Editing a minibinder against an Aliarcobacter S24 family peptidase

The target is an S24 family peptidase from Aliarcobacter, possibly a single domain of it.

Target sequence: MALNVIGDSMEPTLLNKEVILFDKNNIDISKGGIFIISTNIGLLVKRVSLKLDGSIELISDNKNYNSEIIQKSELDTIQILGKVVGKVGLV

Starting binder sequence: SNFSDSDRYKEEKQRKIAIKKLKKKGYDVEEDEDGIIYFPKPVPKGSLPEIIKILEKVKKENQ

This is the structural model for those sequences.
């Protein structure tokens, strides 16, 4: 599936207005990677790290943004939609 | 999941097959350090359905 990147929180890895391609059938965060995440406040594109205590770190590659930790008890507030596998600019 | 060498190799193999197929279709395409397939120069918007179809087909046929 495809989405437009909105914003700069994943720069330089993903650029604003790029199209990202994601695999909706790959929601396995245990290997790391960049994922589309549905939250109560909307869709996010973040680098994901699964912690040993079962919490999930949502990492912005742009260092002007803070990481966020989703505690194990709050995992039902998010849904992993798929892993980013491609990025492409359009003309 | 329990990380195994075979699982890692399957994902990397799928990406390499996808890149080969995209190159055969005339796309200039590379893989970045995160294992993301990227196109160094922009493609026409009308090419996007073909690119998506190739990636989906490679995924289906190789896992």
């Amino acid at each position: 599936m495809a989405l437009n990147v909105i914003g700069d929180s994943m720069e330089p890895t993903l650029l604003n207005k790029e199209v990202i391609l994601f695999d909706k059938n790959n929601i396995d965060i245990s290997k790391g990677g960049i994922f589309i995440i549905s939250t109560n406040i909307g869709l996010l594109v973040k680098r994901v790290s699964l912690k040993l205590d079962g919490s999930i770190e949502l990492i912005s590659d742009n260092k002007n943004y803070n990481s966020e930790i989703i505690q194990k008890s709050e995992l039902d507030t998010i849904q992993i939609l798929g892993k980013v596998v491609g990025k492409v600019g359009l003309v | 999941s329990n990380f195994s060498d075979s699982d890692r190799y399957k994902e990397e193999k799928q990406r390499k097959i996808a890149i080969k197929k995209l190159k055969k279709k005339g796309y200039d395409v590379e893989e970045d350090e995160d294992g993301i397939i990227y196109f160094p120069k922009p493609v026409p918007k009308g090419s996007l359905p073909e690119i998506i179809k190739i990636l989906e087909k490679v995924k289906k046929e190789n896992q």

All structures and outcomes here are computed predictions, and none has been tested by experiment.

1. Q: What happens when binder Leu55, in the second helix, is changed to Phe? A: Predicted binding is improved. Leu rests against target Leu21 alone, while Phe also reaches target Val85 and Gly86, and binder Ile52 now meets target Ala2. The larger ring probably covers this nonpolar strand surface more fully. The gain comes despite the loss of hydrogen bonds from binder Glu11 to target Asn26 and between the backbones of binder Phe39 and target Lys87. This mutant becomes the working design.

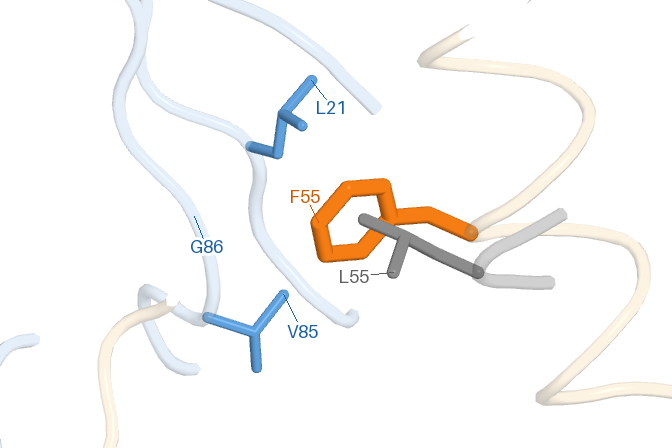
Binder Leu55 to Phe beside target Leu21, Val85 and Gly86, with the old side chain gray, the new one orange and target residues blue. The close-ups each come from a single predicted structure, whose polar contacts are dashed; the discussion ignores those that don't recur across predictions.

2. Q: What about binder Pro42 to Phe, in a loop, together with Phe55 to Leu? A: The pair reduces predicted binding. Phe42 lies against target Gly89, Leu90 and Val91, as Pro did. Leu55 gives up target Val85 and Gly86, and binder Ile52 loses target Ala2. Undoing the earlier edit could account for the drop, so Phe42 cannot be judged separately. The working design keeps Pro42 and Phe55.

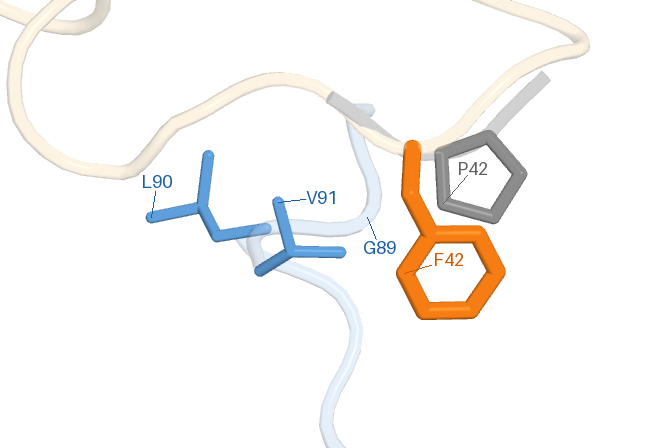
Binder Pro42 to Phe, with target Gly89, Leu90 and Val91.

3. Q: How does the loop edit Pro44 to Lys affect the binder? A: Predicted binding is essentially unchanged. Either side chain touches target Val91, so the proline ring seems dispensable. Binder Glu11 regains its hydrogen bond to target Asn26 and binder Leu48 meets target Leu90, with no evident benefit. Pro44 stays.

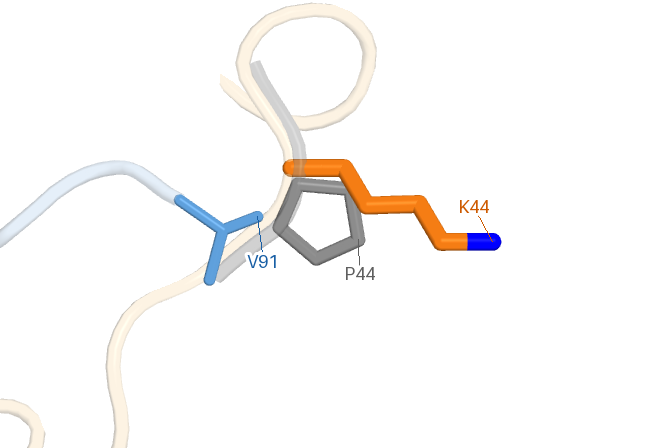
Binder Pro44 to Lys, next to target Val91.

4. Q: What comes of binder Ser4 to Asn, in a loop, plus Tyr38 to Phe, in the second strand? A: There is no real change in predicted binding. Binder residue 4 only grazes target Lys31 in either form. Phe38 leans on target Lys87 as Tyr did, suggesting that the hydroxyl adds little. Neither edit is kept.

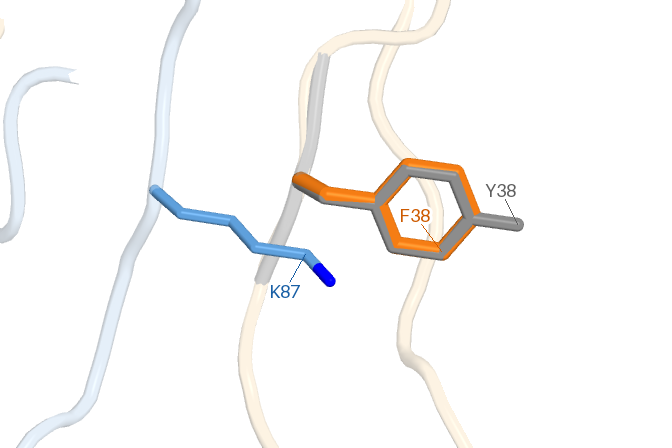
Binder Tyr38 to Phe, beside target Lys87.

5. Q: And binder Tyr38 to Thr? A: Predicted binding stays about level. The much smaller Thr, a residue well suited to strands, still contacts target Lys87, and the backbone hydrogen bond from binder Phe39 to that lysine returns. An aromatic ring appears unnecessary here. The working design retains Tyr38.

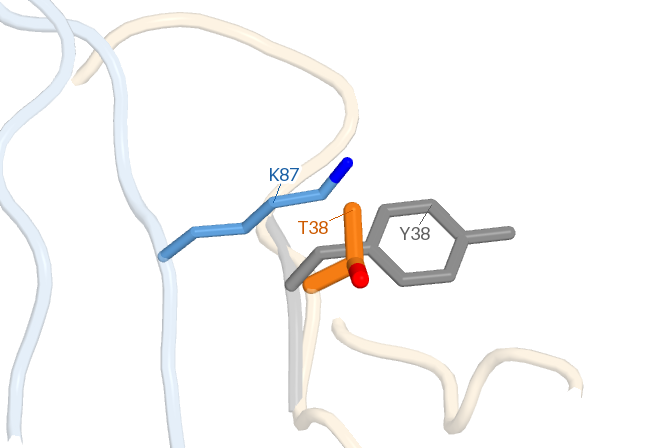
Binder Tyr38 to Thr, beside target Lys87.

6. Q: What do binder Lys10 to Arg, in the first helix, and Pro42 to Lys do together? A: They improve predicted binding. Residue 10 has no lasting contact with the target before or after. Lys42 lies along target Gly89, Leu90 and Val91, as Pro did, and binder Glu11 recovers its hydrogen bond to target Asn26. That bond also returned in mutant 3 without a gain, so the contacts leave the improvement unexplained, and neither edit can be credited alone. Both enter the working design.

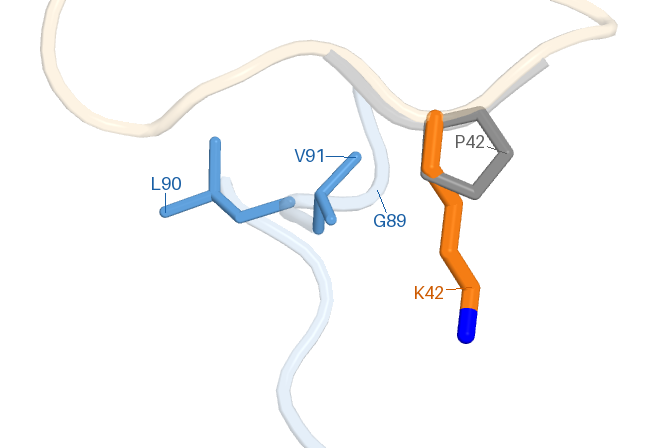
Binder Pro42 to Lys, with target Gly89, Leu90 and Val91.

7. Q: What is the effect of Phe39 to Trp, in the loop after the binder's second strand? A: Predicted binding is much the same. Phe sits against target Val88, and Trp covers target Lys87 as well, while binder Glu11 now packs against target Lys83. The site accepts a larger ring but does not seem to reward it. Phe39 remains.

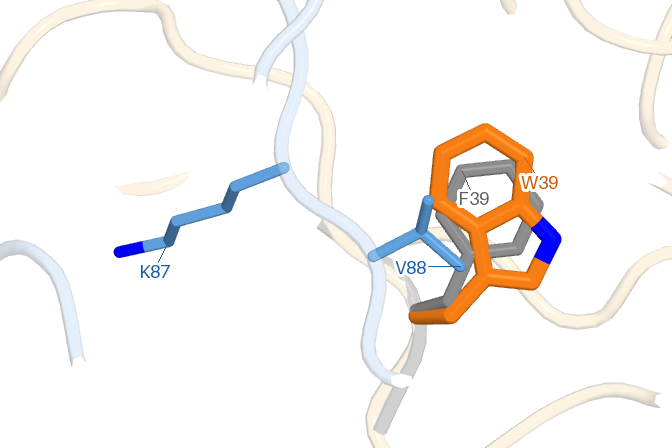
Binder Phe39 to Trp, near target Lys87 and Val88.

8. Q: How does the binder fare with Leu48 to Val, in the second helix? A: The edit leaves predicted binding about where it was. The shorter Val still reaches target Val19. Elsewhere, binder Ile36 picks up target Val85 and binder Ile51 picks up target Leu21. With the nonpolar contact preserved, the lost carbon apparently costs little. Leu48 stays.

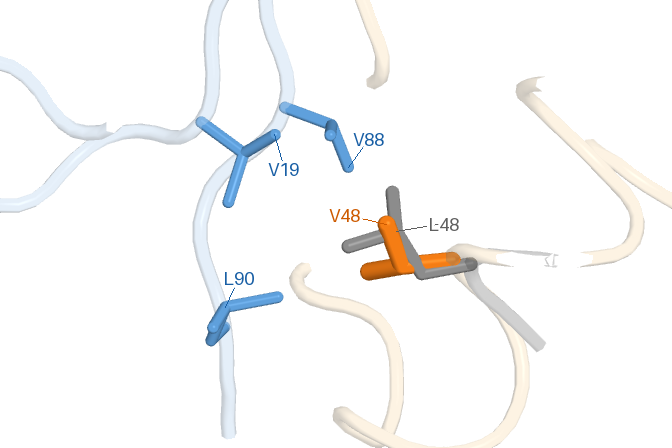
Binder Leu48 to Val, among target Val19, Val88 and Leu90.

9. Q: What about binder Leu48 to Ile? A: Predicted binding is effectively unchanged. Ile keeps target Val19 and adds target Leu90, which binder Lys45 no longer touches. Leu, Val and Ile all serve here, so hydrophobic character may matter more than exact shape. The edit is not carried forward.

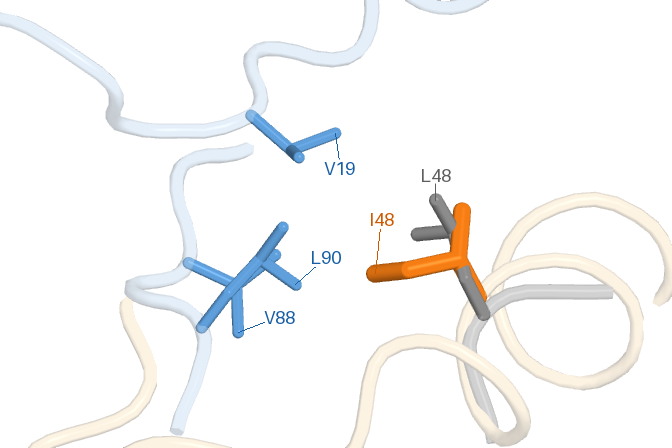
Binder Leu48 to Ile, among target Val19, Val88 and Leu90.

10. Q: What follows from binder Ile36 to Leu, in the second strand, with Lys42 to Ile? A: Predicted binding is greatly reduced. Ile36 spans target Val84, Gly86 and Lys87, whereas Leu touches only target Val84 and Val85. Ile42 keeps target Leu90 and Val91 but loses Gly89. Ile branches close to the backbone and favors strands more than Leu does, so the edit at 36 may disturb the fit along the target's strand, though either edit could be responsible. Both are dropped.

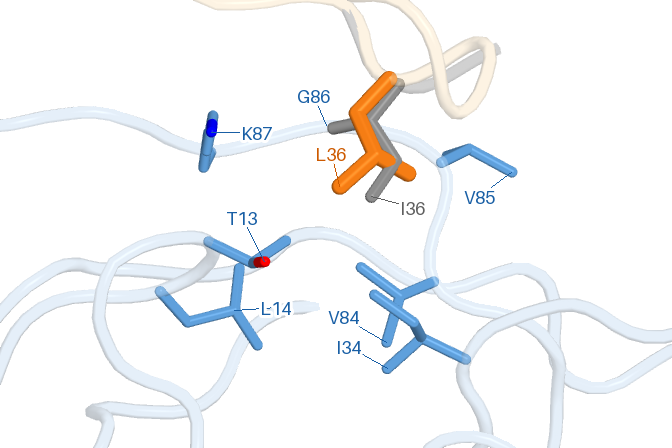
Binder Ile36 to Leu, with target Thr13, Leu14, Ile34, Val84, Val85, Gly86 and Lys87.

11. Q: What happens with binder Asp32 to Trp, in the first strand, and Lys42 to Ala? A: A large reduction in predicted binding follows. Asp32 forms a salt bridge with target Lys87, while the uncharged Trp can only lean against it. Ala42 still touches target Gly89, Leu90 and Val91. The lost charge pair is a plausible cause, but the shortened side chain at 42 may also contribute. The working design stays as it is.

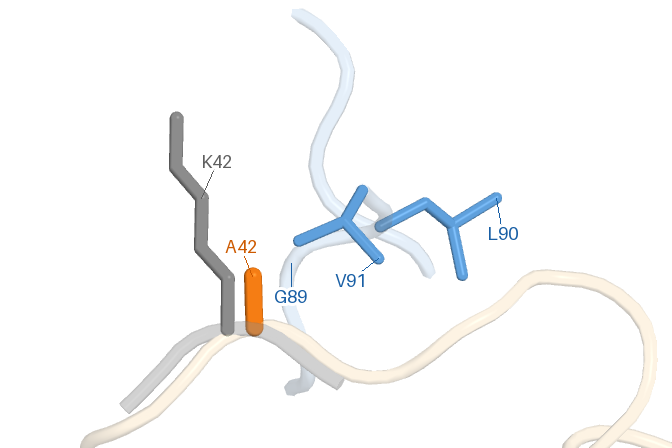
Binder Lys42 to Ala, with target Gly89, Leu90 and Val91.

12. Q: What does binder Ser4 to Asp do? A: It makes no appreciable difference to predicted binding. An acid could in principle pair with target Lys31, but Asp only brushes it, as Ser and Asn did. This position is probably too peripheral to matter. Ser4 is retained.

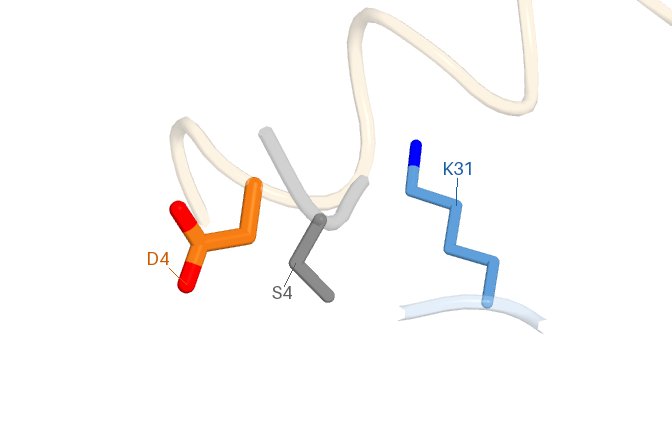
Binder Ser4 to Asp, near target Lys31.

13. Q: And binder Ser4 to Asp combined with Glu11 to His, in the first helix? A: Predicted binding holds roughly steady. Asp4 now has no persistent target contact. Glu11 makes a hydrogen bond to target Asn26 and a salt bridge to target Lys83. His gives up the bridge but keeps the hydrogen bond and also packs against that asparagine, which may compensate. Neither edit is adopted.

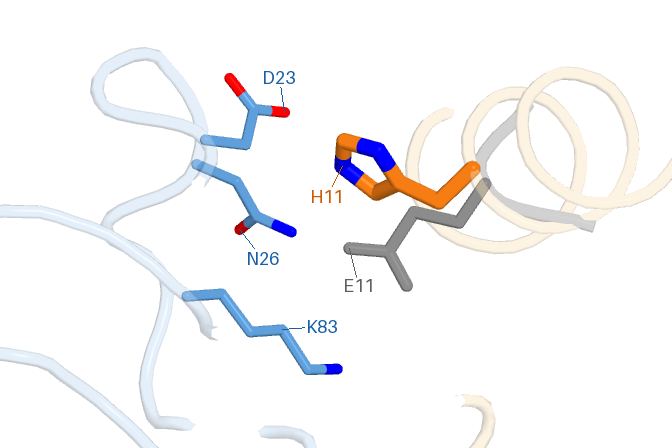
Binder Glu11 to His, with target Asp23, Asn26 and Lys83.

14. Q: What about binder Glu11 to Met? A: This edit reduces predicted binding. Met hardly reaches target Asn26, and both the hydrogen bond to it and the salt bridge to target Lys83 disappear. Since His is tolerated, the position seems to need some polar partnership with the target, though not necessarily a charge. Glu11 stays.

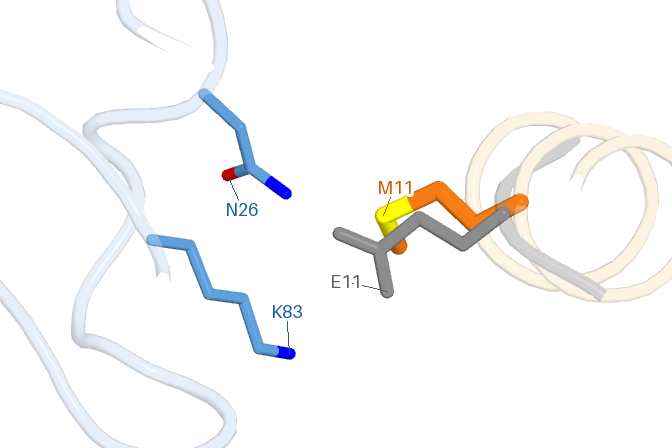
Binder Glu11 to Met, with target Asn26 and Lys83.

15. Q: What is the result of Lys59 to Leu, late in the binder's second helix? A: Predicted binding is improved. Lys both packs against target Asp23 and forms a salt bridge with it, while Leu keeps only the packing. No new contact explains the gain. An exposed salt bridge can be worth little, and the less flexible, helix-favoring Leu may simply sit better here. Leu59 joins the working design.

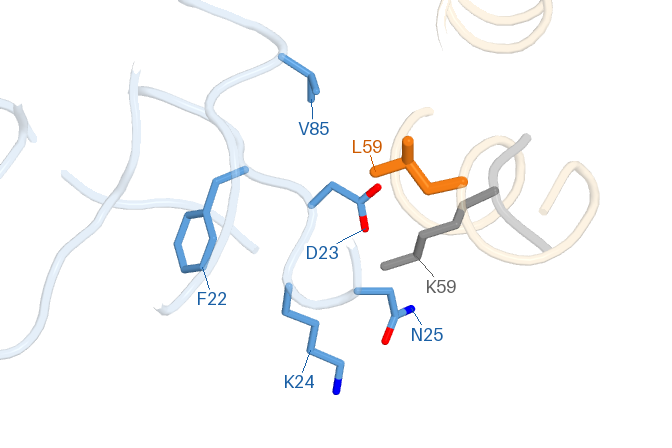
Binder Lys59 to Leu, with target Phe22, Asp23, Lys24, Asn25 and Val85.

16. Q: What do binder Lys42 to Gln and Lys45 to Leu, in the second helix, do together? A: Predicted binding is about unchanged. Gln42 keeps the contacts with target Gly89, Leu90 and Val91 and adds a hydrogen bond to the backbone of Leu90. Leu45 only skims target Leu90, against which Lys45 rested. A gain and a loss may cancel, or both may be minor. Neither edit is kept.

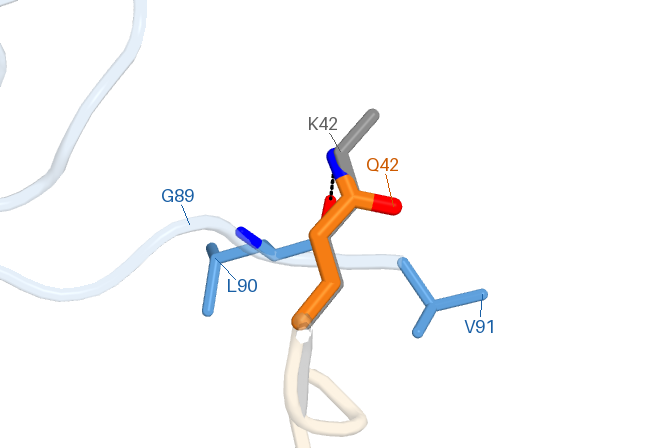
Binder Lys42 to Gln, with target Gly89, Leu90 and Val91.

The best design overall is mutant 15, which carries Lys10 to Arg, Pro42 to Lys, Leu55 to Phe and Lys59 to Leu. Its predicted binding is greatly improved over the start, and its interface is modelled with confidence.

Final binder sequence: SNFSDSDRYREEKQRKIAIKKLKKKGYDVEEDEDGIIYFPKKVPKGSLPEIIKIFEKVLKENQ

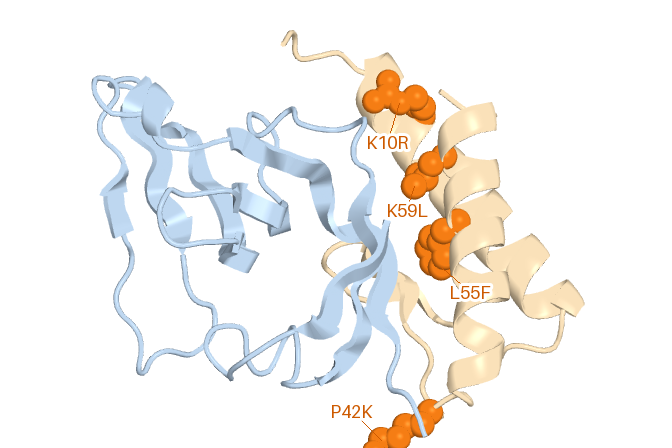
The whole final complex, with the target pale blue, the binder pale orange and the side chains that differ from the start as orange spheres.

What does this target want from a binder? The predictions favor one that runs alongside the target's last strand and tail, from Val84 to Val91. Binder Ile37 makes backbone hydrogen bonds to target Val85 and Lys87, binder Val43 does so to target Gly89 and Val91, and binder Ile36 and Phe39 add nonpolar packing. The binder's second helix covers target Ala2, Val19 and Leu21 with hydrophobic side chains. Here the predictions prefer Phe to Leu at binder position 55 and Leu to Lys at 59, and accept Leu, Val or Ile at 48.

Polar partners complete the modelled interface: binder Asp32 with target Lys87, binder Asp34 with target Arg47, and binder Glu11 with target Asn26 and Lys83. His is tolerated at 11. Long polar side chains, Lys or Gln, appear suitable at binder position 42, although it is never changed alone. Binder positions 4, 38 and 44 tolerate the substitutions tried, and a larger ring at 39 adds nothing evident.

The predictions argue against Met at binder position 11 and, most strongly, against two pairs of edits: Ile36 to Leu with Lys42 to Ile, and Asp32 to Trp with Lys42 to Ala. Until those are separated, keeping binder Asp32, Ile36 and Lys42 is the cautious choice.